Our target is a PqqD family protein from Bradyrhizobium sp.

Here is its sequence: MPRSDQTPIQRRGFQLEKLDGETLLYRHSVKKLIYLNQSADAVWGLCDGQRTVQEIIEILVGAYPEAADIVAADVHEALDNLVREGALRMTDHPGQTQSGQNGSSAKA

And here is the starting nanobody, numbered sequentially along the chain: QVQLQESGGGLVQAGGSLRLSCAASGNTSSIIISGWYRQAPGKEREFVAGIYGSKTSYADSVKGRFTISRDNAKNTVYLQMNSLKPEDTAVYYCAAYDLESSAWYWGQGTQVTVSS

Backbone model:
Amino acid sequence: MPRSDQTPIQRRGFQLEKLDGETLLYRHSVKKLIYLNQSADAVWGLCDGQRTVQEIIEILVGAYPEAADIVAADVHEALDNLVREGALRMTDHPGQTQSGQNGSSAKA
Amino acid sequence: QVQLQESGGGLVQAGGSLRLSCAASGNTSSIIISGWYRQAPGKEREFVAGIYGSKTSYADSVKGRFTISRDNAKNTVYLQMNSLKPEDTAVYYCAAYDLESSAWYWGQGTQVTVSS
């Protein structure tokens, strides 16, 4: 579903928790819990609104050069699942962030 | 600061087995242990095995003899090495990747020596 030229961005309200070697996304307001395996956790961490899907794939291929052919499919599957679960949104405008406060105006 | 600790190397006769472990400690929130590499004297470091999510990948020279796995207790990756050959003699390194800095981290390595 997500295209390689789109930019994924984390939606607000999820807390990332580590428990017994597993990573969980929890949104308290709706009591939503999403389990992330190691690769989905890595994908989630790269969805900061600054990188296209293709750029995320390239970063992960760098970490797993001998598995490059399966990385792209796994990234697309993880993104599709996270969008379906309401944890990500996709944008066509790189550099946009929904989770980011504009920190320059909020400095103490 | 992230530290990688390999263990489990040693001297073994051909046909034997060893199990290597790689554990990460420190602040590991953006760190992935991606797999194992090895370097024999006079050769370049080469890929041995990788683990990505539930998928595994192996160099052709070790397929069917080596198995990589990850412990869900987190930050520990294993390499089970069976049917060892003298050609497997090398220093084995685990590799981790920092997603935020795009930097590789390597352990100190563990020596595996397979005698005929």
């Amino acid at each position: 579903m997500p295209r390689s030229d789109q930019t994924p961005i984390q939606r607000r309200g999820f807390q990332l928790e580590k428990l017994d070697g597993e990573t969980l996304l929890y949104r308290h307001s709706v009591k939503k819990l999403i389990y992330l395996n190691q690769s989905a956790d890595a994908v989630w961490g790269l969805c900061d609104g600054q990188r296209t899907v293709q750029e995320i794939i390239e970063i992960l291929v760098g970490a797993y050069p001998e598995a490059a052919d399966i990385v792209a499919a796994d990234v697309h599957e993880a993104l599709d699942n996270l969008v379906r679960e309401g944890a990500l949104r996709m944008t066509d405008h790189p550099g946009q962030t929904q989770s980011g406060q504009n920190g320059s105006s909020a400095k103490a | 600061q992230v530290q990688l600790q390999e263990s489990g190397g040693g001297l073994v006769q051909a046909g034997g087995s060893l199990r290597l472990s790689c554990a990460a400690s420190g602040n590991t929130s953006s760190i992935i242990i991606s797999g194992w590499y090895r370097q024999a004297p006079g050769k370049e470091r080469e890929f041995v095995a990788g683990i990505y999510g539930s998928k595994t990948s192996y160099a052709d020279s070790v397929k069917g003899r080596f198995t990589i796995s990850r412990d869900n207790a987190k930050n520990t990756v294993y390499l089970q090495m069976n049917s060892l050959k003298p050609e497997d003699t090398a220093v084995y390194y685990c590799a981790a990747y920092d997603l935020e800095s795009s930097a590789w981290y390597w352990g100190q390595g563990t020596q595996v020596t397979v005698s005929s």

All the structures and outcomes that follow are computed predictions, and real binding may differ.

## Trial 1: S34A, G53R, L99F

We begin with one mutation in each binding loop: S34A in CDR1, G53R in CDR2 and L99F in CDR3. The starting nanobody has no reliable placement on the target, so the old residues have no contacts we can name. The combination is expected to reduce affinity. The variant is just as hard to place, which leaves us without a structural reason. The starting design remains our best so far, the incumbent.

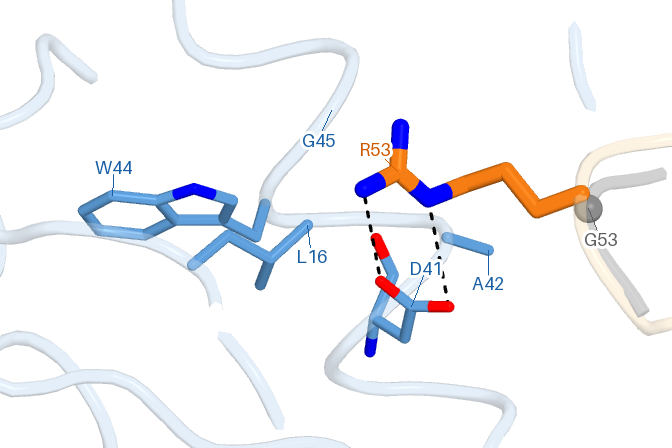
G53R near target Asp41, Ala42 and Trp44, with the old binder overlaid on the new pose, the old side chain in gray, the new in orange and target residues in blue. In every panel, a dashed line is a polar contact in that particular model; the text goes by what most predictions agree on, which may be fewer bonds.

## Trial 2: S34H, Y52M

Next, S34H puts a ring into CDR1 and Y52M takes one out of CDR2, again at positions with unknown contacts. We expect reduced affinity here too. No dependable pose emerges to explain why, and we keep the starting design.

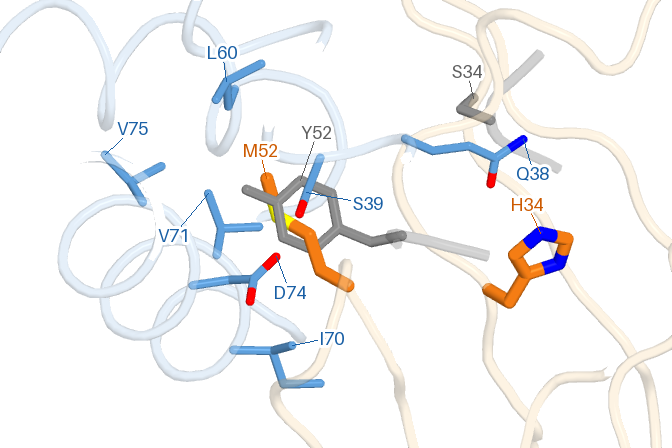
Y52M and S34H, with target Ser39, Leu60, Val71 and Asp74.

## Trial 3: S57K, W104T

Still without contacts to go on, we have S57K, adding a positive charge to CDR2, and W104T, removing a bulky ring from CDR3. The pair is expected to enhance affinity and becomes the incumbent.

Now a credible pose appears. Binder Lys57 lies against target Glu66, Ala67 and Ile70 and hydrogen-bonds to the Glu66 backbone, while binder Thr104 makes no consistent contact. Lysine plausibly suits this acidic stretch, though losing the tryptophan could matter as well.

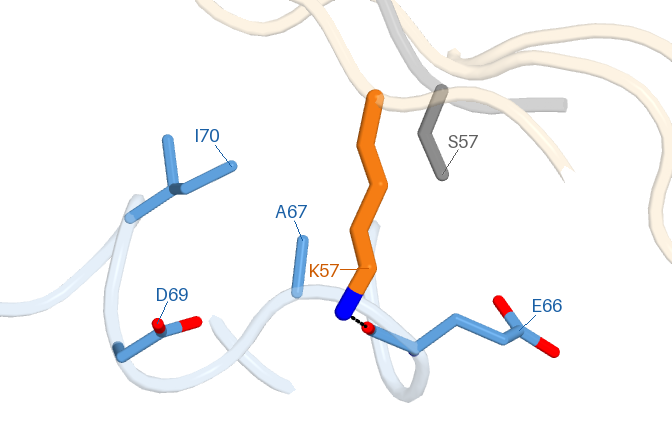
S57K beside target Glu66, Ala67, Asp69 and Ile70.

## Trial 4: I32V, S34D, G53I

In that pose, binder Ile32 rests on target Gln38, binder Ser34 meets target Tyr64, and binder Gly53 grazes target Asn37 and Ser39. Applying I32V, S34D and G53I is expected to reduce affinity sharply. The pose becomes unreliable, perhaps because isoleucine crowds a spot where glycine fitted, but any of the three could be responsible.

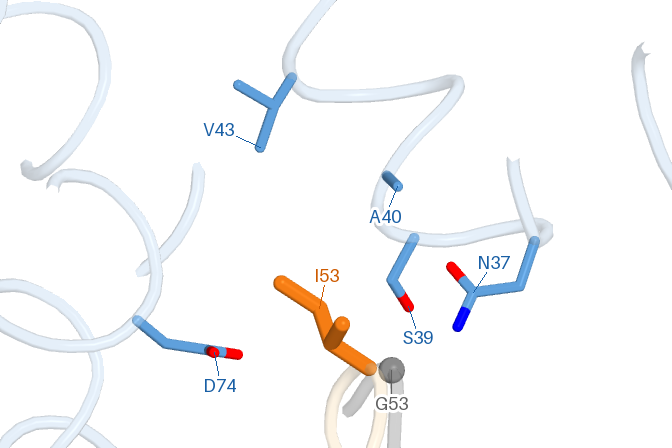
G53I among target Asn37, Ser39, Ala40 and Asp74.

## Trial 5: I51H, Y52D, G53R

I51H, Y52D and G53R rewrite a stretch of CDR2. Binder Tyr52 sits against target Ser39, Tyr64, Val71 and Asp74, while its two neighbours touch the target only lightly. A large reduction in affinity is expected, and no clear placement survives. A likely contributor is trading a broad aromatic surface for a negative charge near the target's own Asp74.

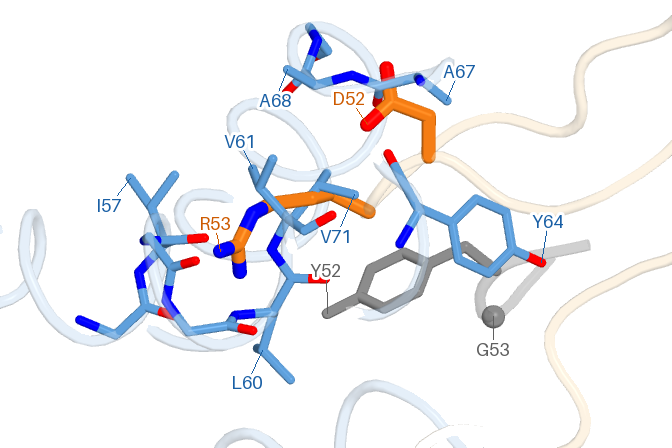
Y52D and G53R overlaid on the earlier pose, with target Leu60, Tyr64 and Val71.

## Trial 6: I33N, G50N, S102I

Now consider I33N, G50N and S102I, one in each loop. Binder Ile33 only brushes target Gln38, and binder Gly50 and Ser102 have no regular partners. Together the mutations are expected to enhance affinity, and all are carried forward.

Binder Asn33 hydrogen-bonds to the backbone of target Val61 and leans on Tyr64. Binder Asn50 meets target Ala67, and binder Ile102 reaches the target's terminal Ala108. Elsewhere, CDR1 gains contacts with target Gln38 and Ser39. An amide can pair with exposed backbone as isoleucine cannot, which may explain part of the gain.

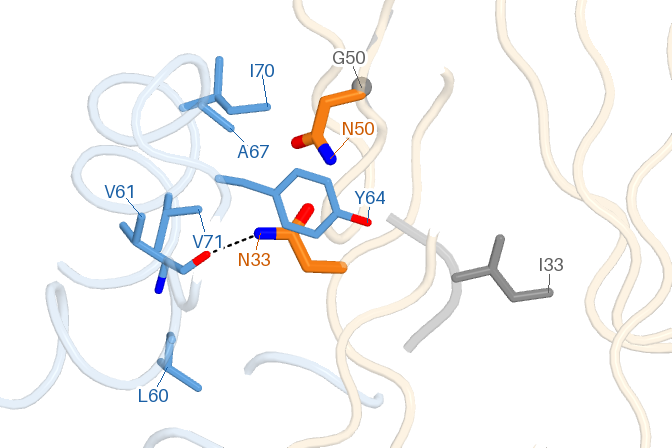
I33N and G50N with target Val61, Tyr64 and Ala67, the old binder overlaid on the new pose.

## Trial 7: S30D, Y97H

S30D changes a CDR1 serine that skims target Gln38. Y97H replaces a CDR3 tyrosine that hydrogen-bonds to the backbone of target Ile59 and touches Leu60, Gly62 and Tyr64. This pair is expected to reduce affinity greatly. The binder no longer docks convincingly, and we cannot separate the added charge from the altered ring.

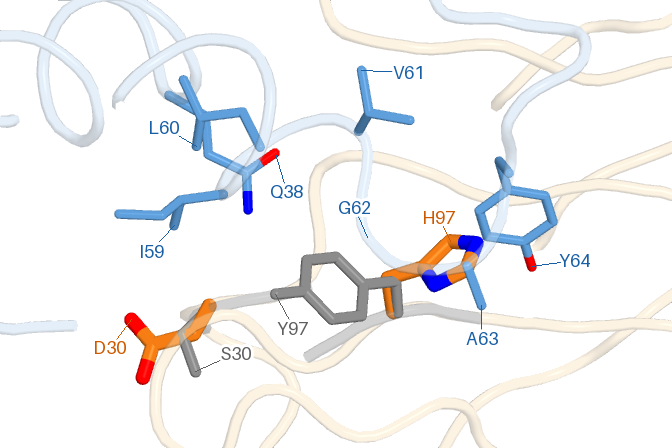
Y97H and S30D overlaid on the earlier pose, with target Gln38, Ile59, Gly62 and Tyr64.

## Trial 8: G35S, Y52G

G35S adds a side chain where the binder just reaches target Tyr64, and Y52G deletes the ring lying on target Ser39, Leu60, Val71 and Asp74. The expected result is much reduced affinity, with no trustworthy pose. Stripping that patch of its aromatic cover is probably costly, and the serine may also lack room.

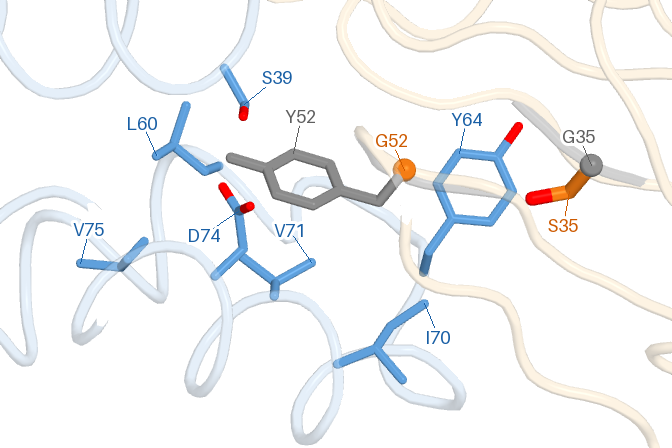
Y52G and G35S overlaid on the earlier pose, with target Leu60, Tyr64, Val71 and Asp74.

## Trial 9: Y97T

Here is a single mutation, Y97T, shrinking the binder tyrosine that contacts target Ile59, Leu60, Gly62 and Tyr64. It is expected to enhance affinity, giving us a new incumbent.

Binder Thr97 touches only target Gly62, but look at the surroundings. Binder Asn33 gains a hydrogen bond to the backbone of target Leu60. In the nanobody framework, Tyr37 bonds to the backbone of target Ala63, and Phe47 meets target Tyr64. Contacts with target Gln38, Ala67 and Ala73 are lost. The smaller residue seems to let the binder settle differently, so even a well-connected side chain can be worth replacing.

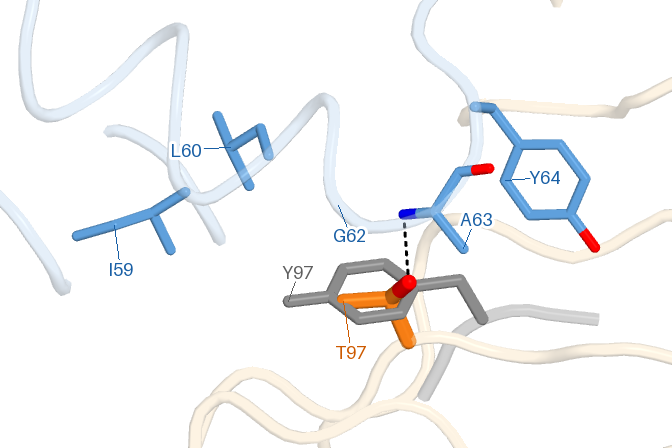
Y97T beside target Ile59, Leu60, Gly62 and Tyr64.

## Trial 10: I32A, N33S, L99F

I32A trims a residue touching target Gln38 and Ser39, N33S shortens the one bonded to the backbone of target Leu60 and Val61, and L99F enlarges one resting on target Ala42 and Leu60. Affinity is expected to fall steeply, and the placement becomes uncertain. Serine may be too short for those backbone bonds, although either packing change could also hurt.

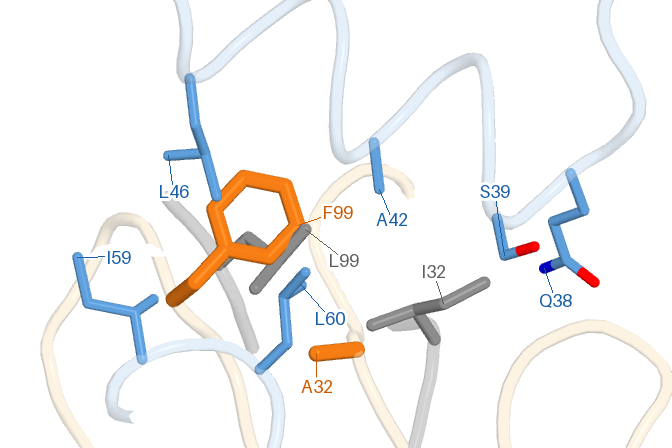
L99F and I32A overlaid on the earlier pose, with target Gln38, Ser39, Ala42 and Leu60.

## Trial 11: K55R, T97I

Binder Lys55 lies along target Ile70 and Asp74, and binder Thr97 sits on target Gly62. K55R keeps the charge, while T97I keeps the branching. Together they are expected to reduce affinity severely. With no firm pose to inspect, we can only suspect that the bulkier side chains fit poorly or that the threonine hydroxyl matters.

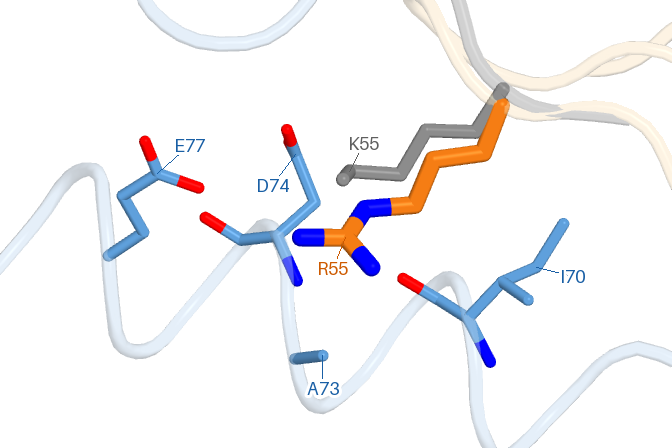
K55R overlaid on the earlier pose, with target Ile70, Ala73, Asp74 and Glu77.

## Trial 12: I32W, Y52T

I32W places a large ring where the binder meets target Gln38 and Ser39. Y52T removes the ring that covers target Leu60 and Val71 and now hydrogen-bonds to Asp74. We expect a major reduction in affinity. The new contacts cannot be trusted, but the result is consistent with binder position 52 needing an aromatic residue.

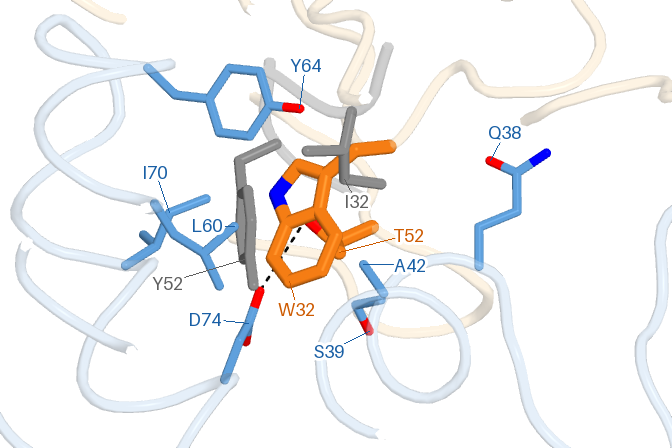
I32W and Y52T, with target Gln38, Ser39, Leu60 and Asp74.

## Trial 13: Y52W, G53T, T104N

Y52W changes that same tyrosine. With it come G53T, at a glycine in faint contact with target Gln38 and Ser39, and T104N, at a threonine now touching target Ala63. Enhanced affinity is expected, and this design takes over as the incumbent.

Binder Trp52 keeps the tyrosine's contacts, including the hydrogen bond, and adds target Ile70. Binder Thr53 fits against target Gln38 and Ser39, binder Asn104 bonds to the backbone of target Ala63, and binder Lys55 forms a salt bridge with target Asp74. CDR1 gives up some contact. Tryptophan plausibly helps by offering more surface while still donating a hydrogen bond, though its share is not isolated.

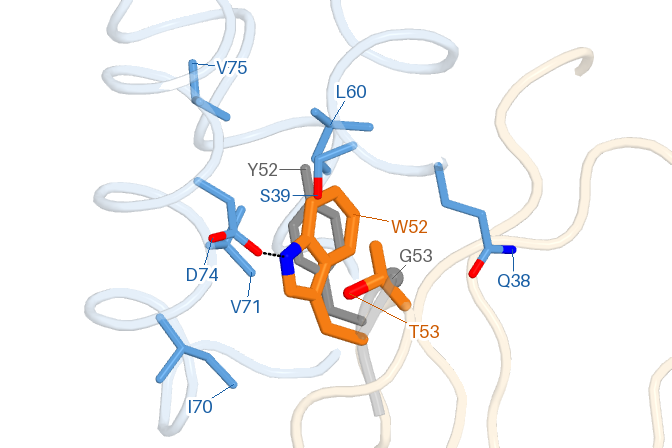
Y52W and G53T, with target Gln38, Ser39, Ile70 and Asp74.

## Trial 14: S34M

S34M lengthens a CDR1 residue that has only glancing contact with target Tyr64. Affinity is expected to stay essentially unchanged, so the incumbent stands. Methionine engages that tyrosine no more than serine does, suggesting that this side chain contributes little.

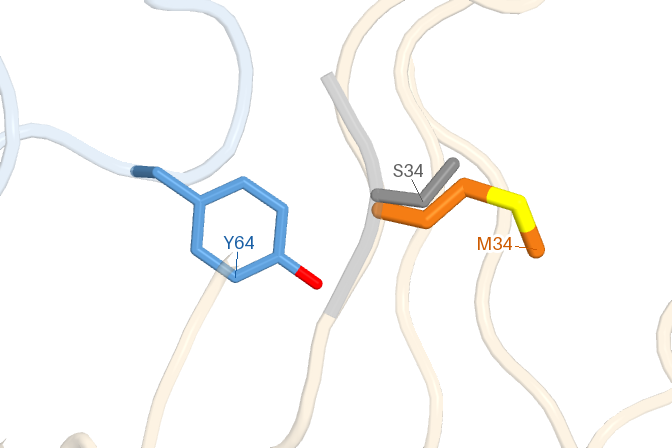
S34M near target Tyr64.

## Trial 15: K57M, N104P

K57M neutralizes the binder lysine that touches target Glu66 and Ala67 and forms a salt bridge with Asp69. N104P replaces the asparagine bonded to target Ala63. These mutations are expected to reduce affinity.

The pose holds, with binder Met57 against target Glu66, Ala67 and Ile70 and binder Pro104 against target Ala63. But the salt bridge and hydrogen bond are gone, along with some packing elsewhere. Nonpolar contact apparently does not make up for them.

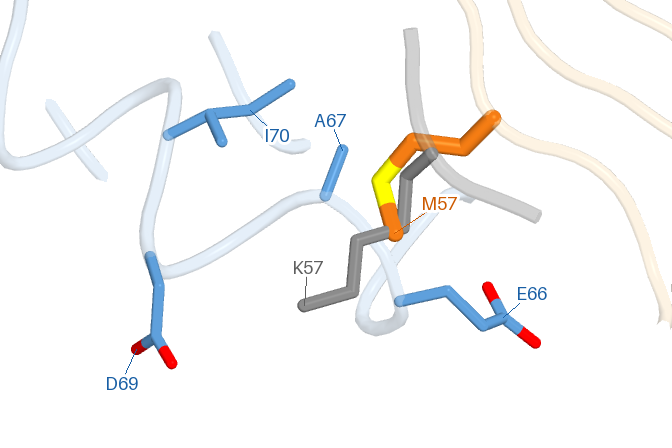
K57M beside target Glu66, Ala67, Asp69 and Ile70.

## Trial 16: T97R, N104Q

Binder Thr97 and Asn104 both touch target Gly62 and hydrogen-bond to the backbone of Ala63. Lengthening them with T97R and N104Q is expected to reduce affinity drastically. No convincing complex remains, possibly because longer side chains hold CDR3 away from this target loop.

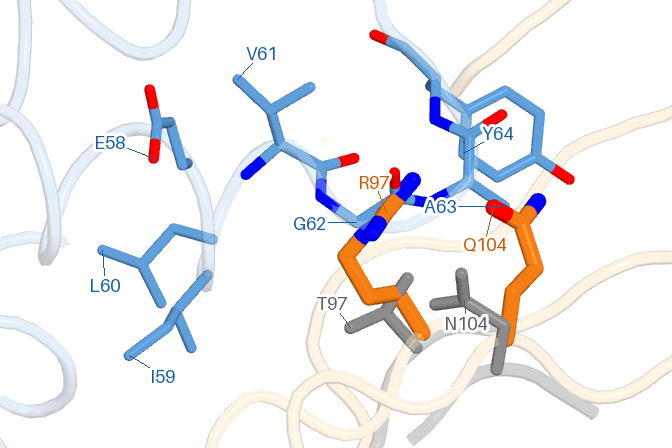
T97R and N104Q overlaid on the earlier pose, with target Gly62, Ala63 and Tyr64.

## Trial 17: N33A, G35A, N50D

N33A, G35A and N50D all border target Tyr64. Binder Asn33 and Asn50 lie against it, binder Gly35 bonds to it through the main chain, and Asn33 also holds the backbone of target Leu60 and Val61. The expected affinity is far lower, and the binder has no settled position. Losing the Asn33 amide is a plausible cause, as is adding bulk or charge around the target tyrosine.

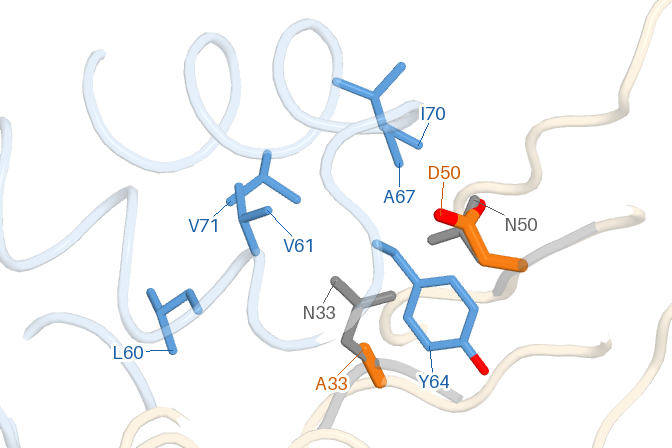
N33A and N50D overlaid on the earlier pose, with target Leu60, Val61 and Tyr64.

## Trial 18: S34E, S54G

S34E and S54G replace binder serines that graze target Tyr64 and Gln38, respectively. The pair is expected to enhance affinity and joins the incumbent.

Both new residues remain marginal to the interface. Binder Thr53 gains a hydrogen bond to target Ser39, while binder Thr97 and Asn104 lose theirs to target Ala63, and Thr97 leaves target Gly62. Glycine may let CDR2 adjust, but the contacts do not really explain the gain.

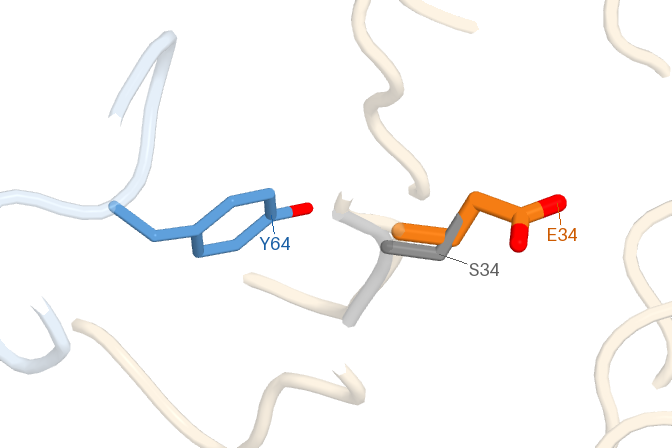
S34E near target Tyr64.

## Trial 19: T53I

T53I swaps a hydroxyl for hydrocarbon at the binder threonine that touches target Gln38 and hydrogen-bonds to Ser39. On its own, it is expected to reduce affinity sharply, and the pose is no longer dependable. This polar site probably needs the hydroxyl, a smaller side chain, or both, which also fits the earlier variants carrying isoleucine or arginine here.

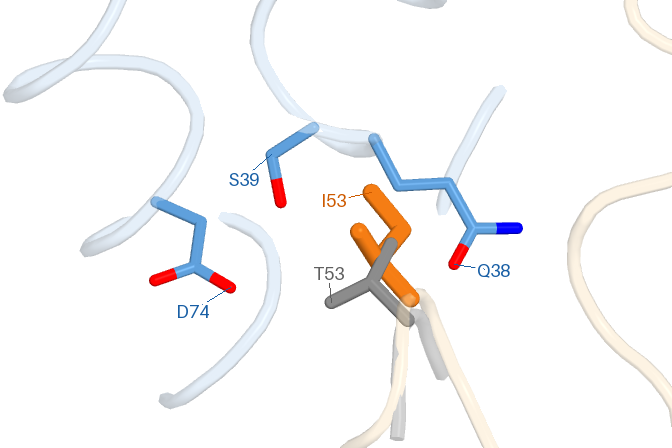
T53I overlaid on the earlier pose, with target Gln38, Ser39 and Asp74.

## What the predictions favor

The best design comes from trial 18 and accumulates the mutations of trials 3, 6, 9, 13 and 18. Its interface is confidently modelled, and its expected affinity is far above that of the starting nanobody.

Its sequence is: QVQLQESGGGLVQAGGSLRLSCAASGNTSSIINEGWYRQAPGKEREFVANIWTGKTKYADSVKGRFTISRDNAKNTVYLQMNSLKPEDTAVYYCAATDLESIANYWGQGTQVTVSS

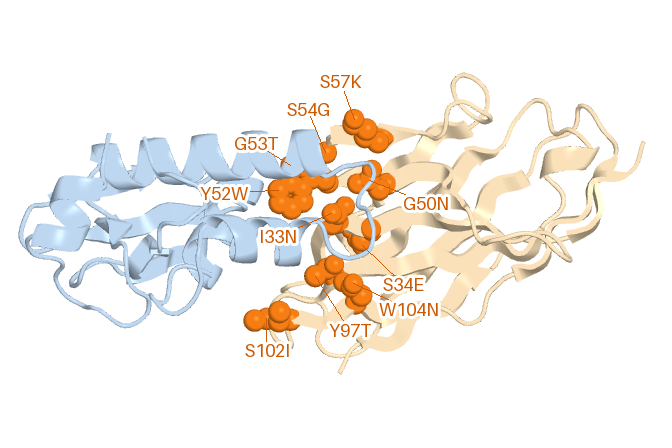
The whole final complex, with the target in pale blue, the binder in pale orange and side chains that differ from the start as orange spheres.

So what does this target want? The predictions favor a close fit around its Leu60 to Tyr64 segment. An amide at binder position 33 bonds to the exposed backbone, while binder Gly35, Ala95, Asn50 and the framework aromatics Tyr37 and Phe47 surround target Tyr64. In CDR3, compact polar residues suit positions 97 and 104, and the nonpolar Leu99 and Ile102 cover target Ala42, Leu60 and Ile59.

In CDR2, they favor a large aromatic hydrogen-bond donor at 52, spanning target Leu60, Ile70 and Val71 and reaching Asp74. Beside it go a threonine at 53 for target Ser39, and lysines at 55 and 57 for target Asp74 and Asp69.

They argue most directly against isoleucine at binder position 53 and tyrosine at 97, since single mutations test both. With less certainty, because the mutations come in groups, they discourage removing the ring at 52, shortening Asn33, neutralizing Lys57, or putting longer side chains at 97 and 104.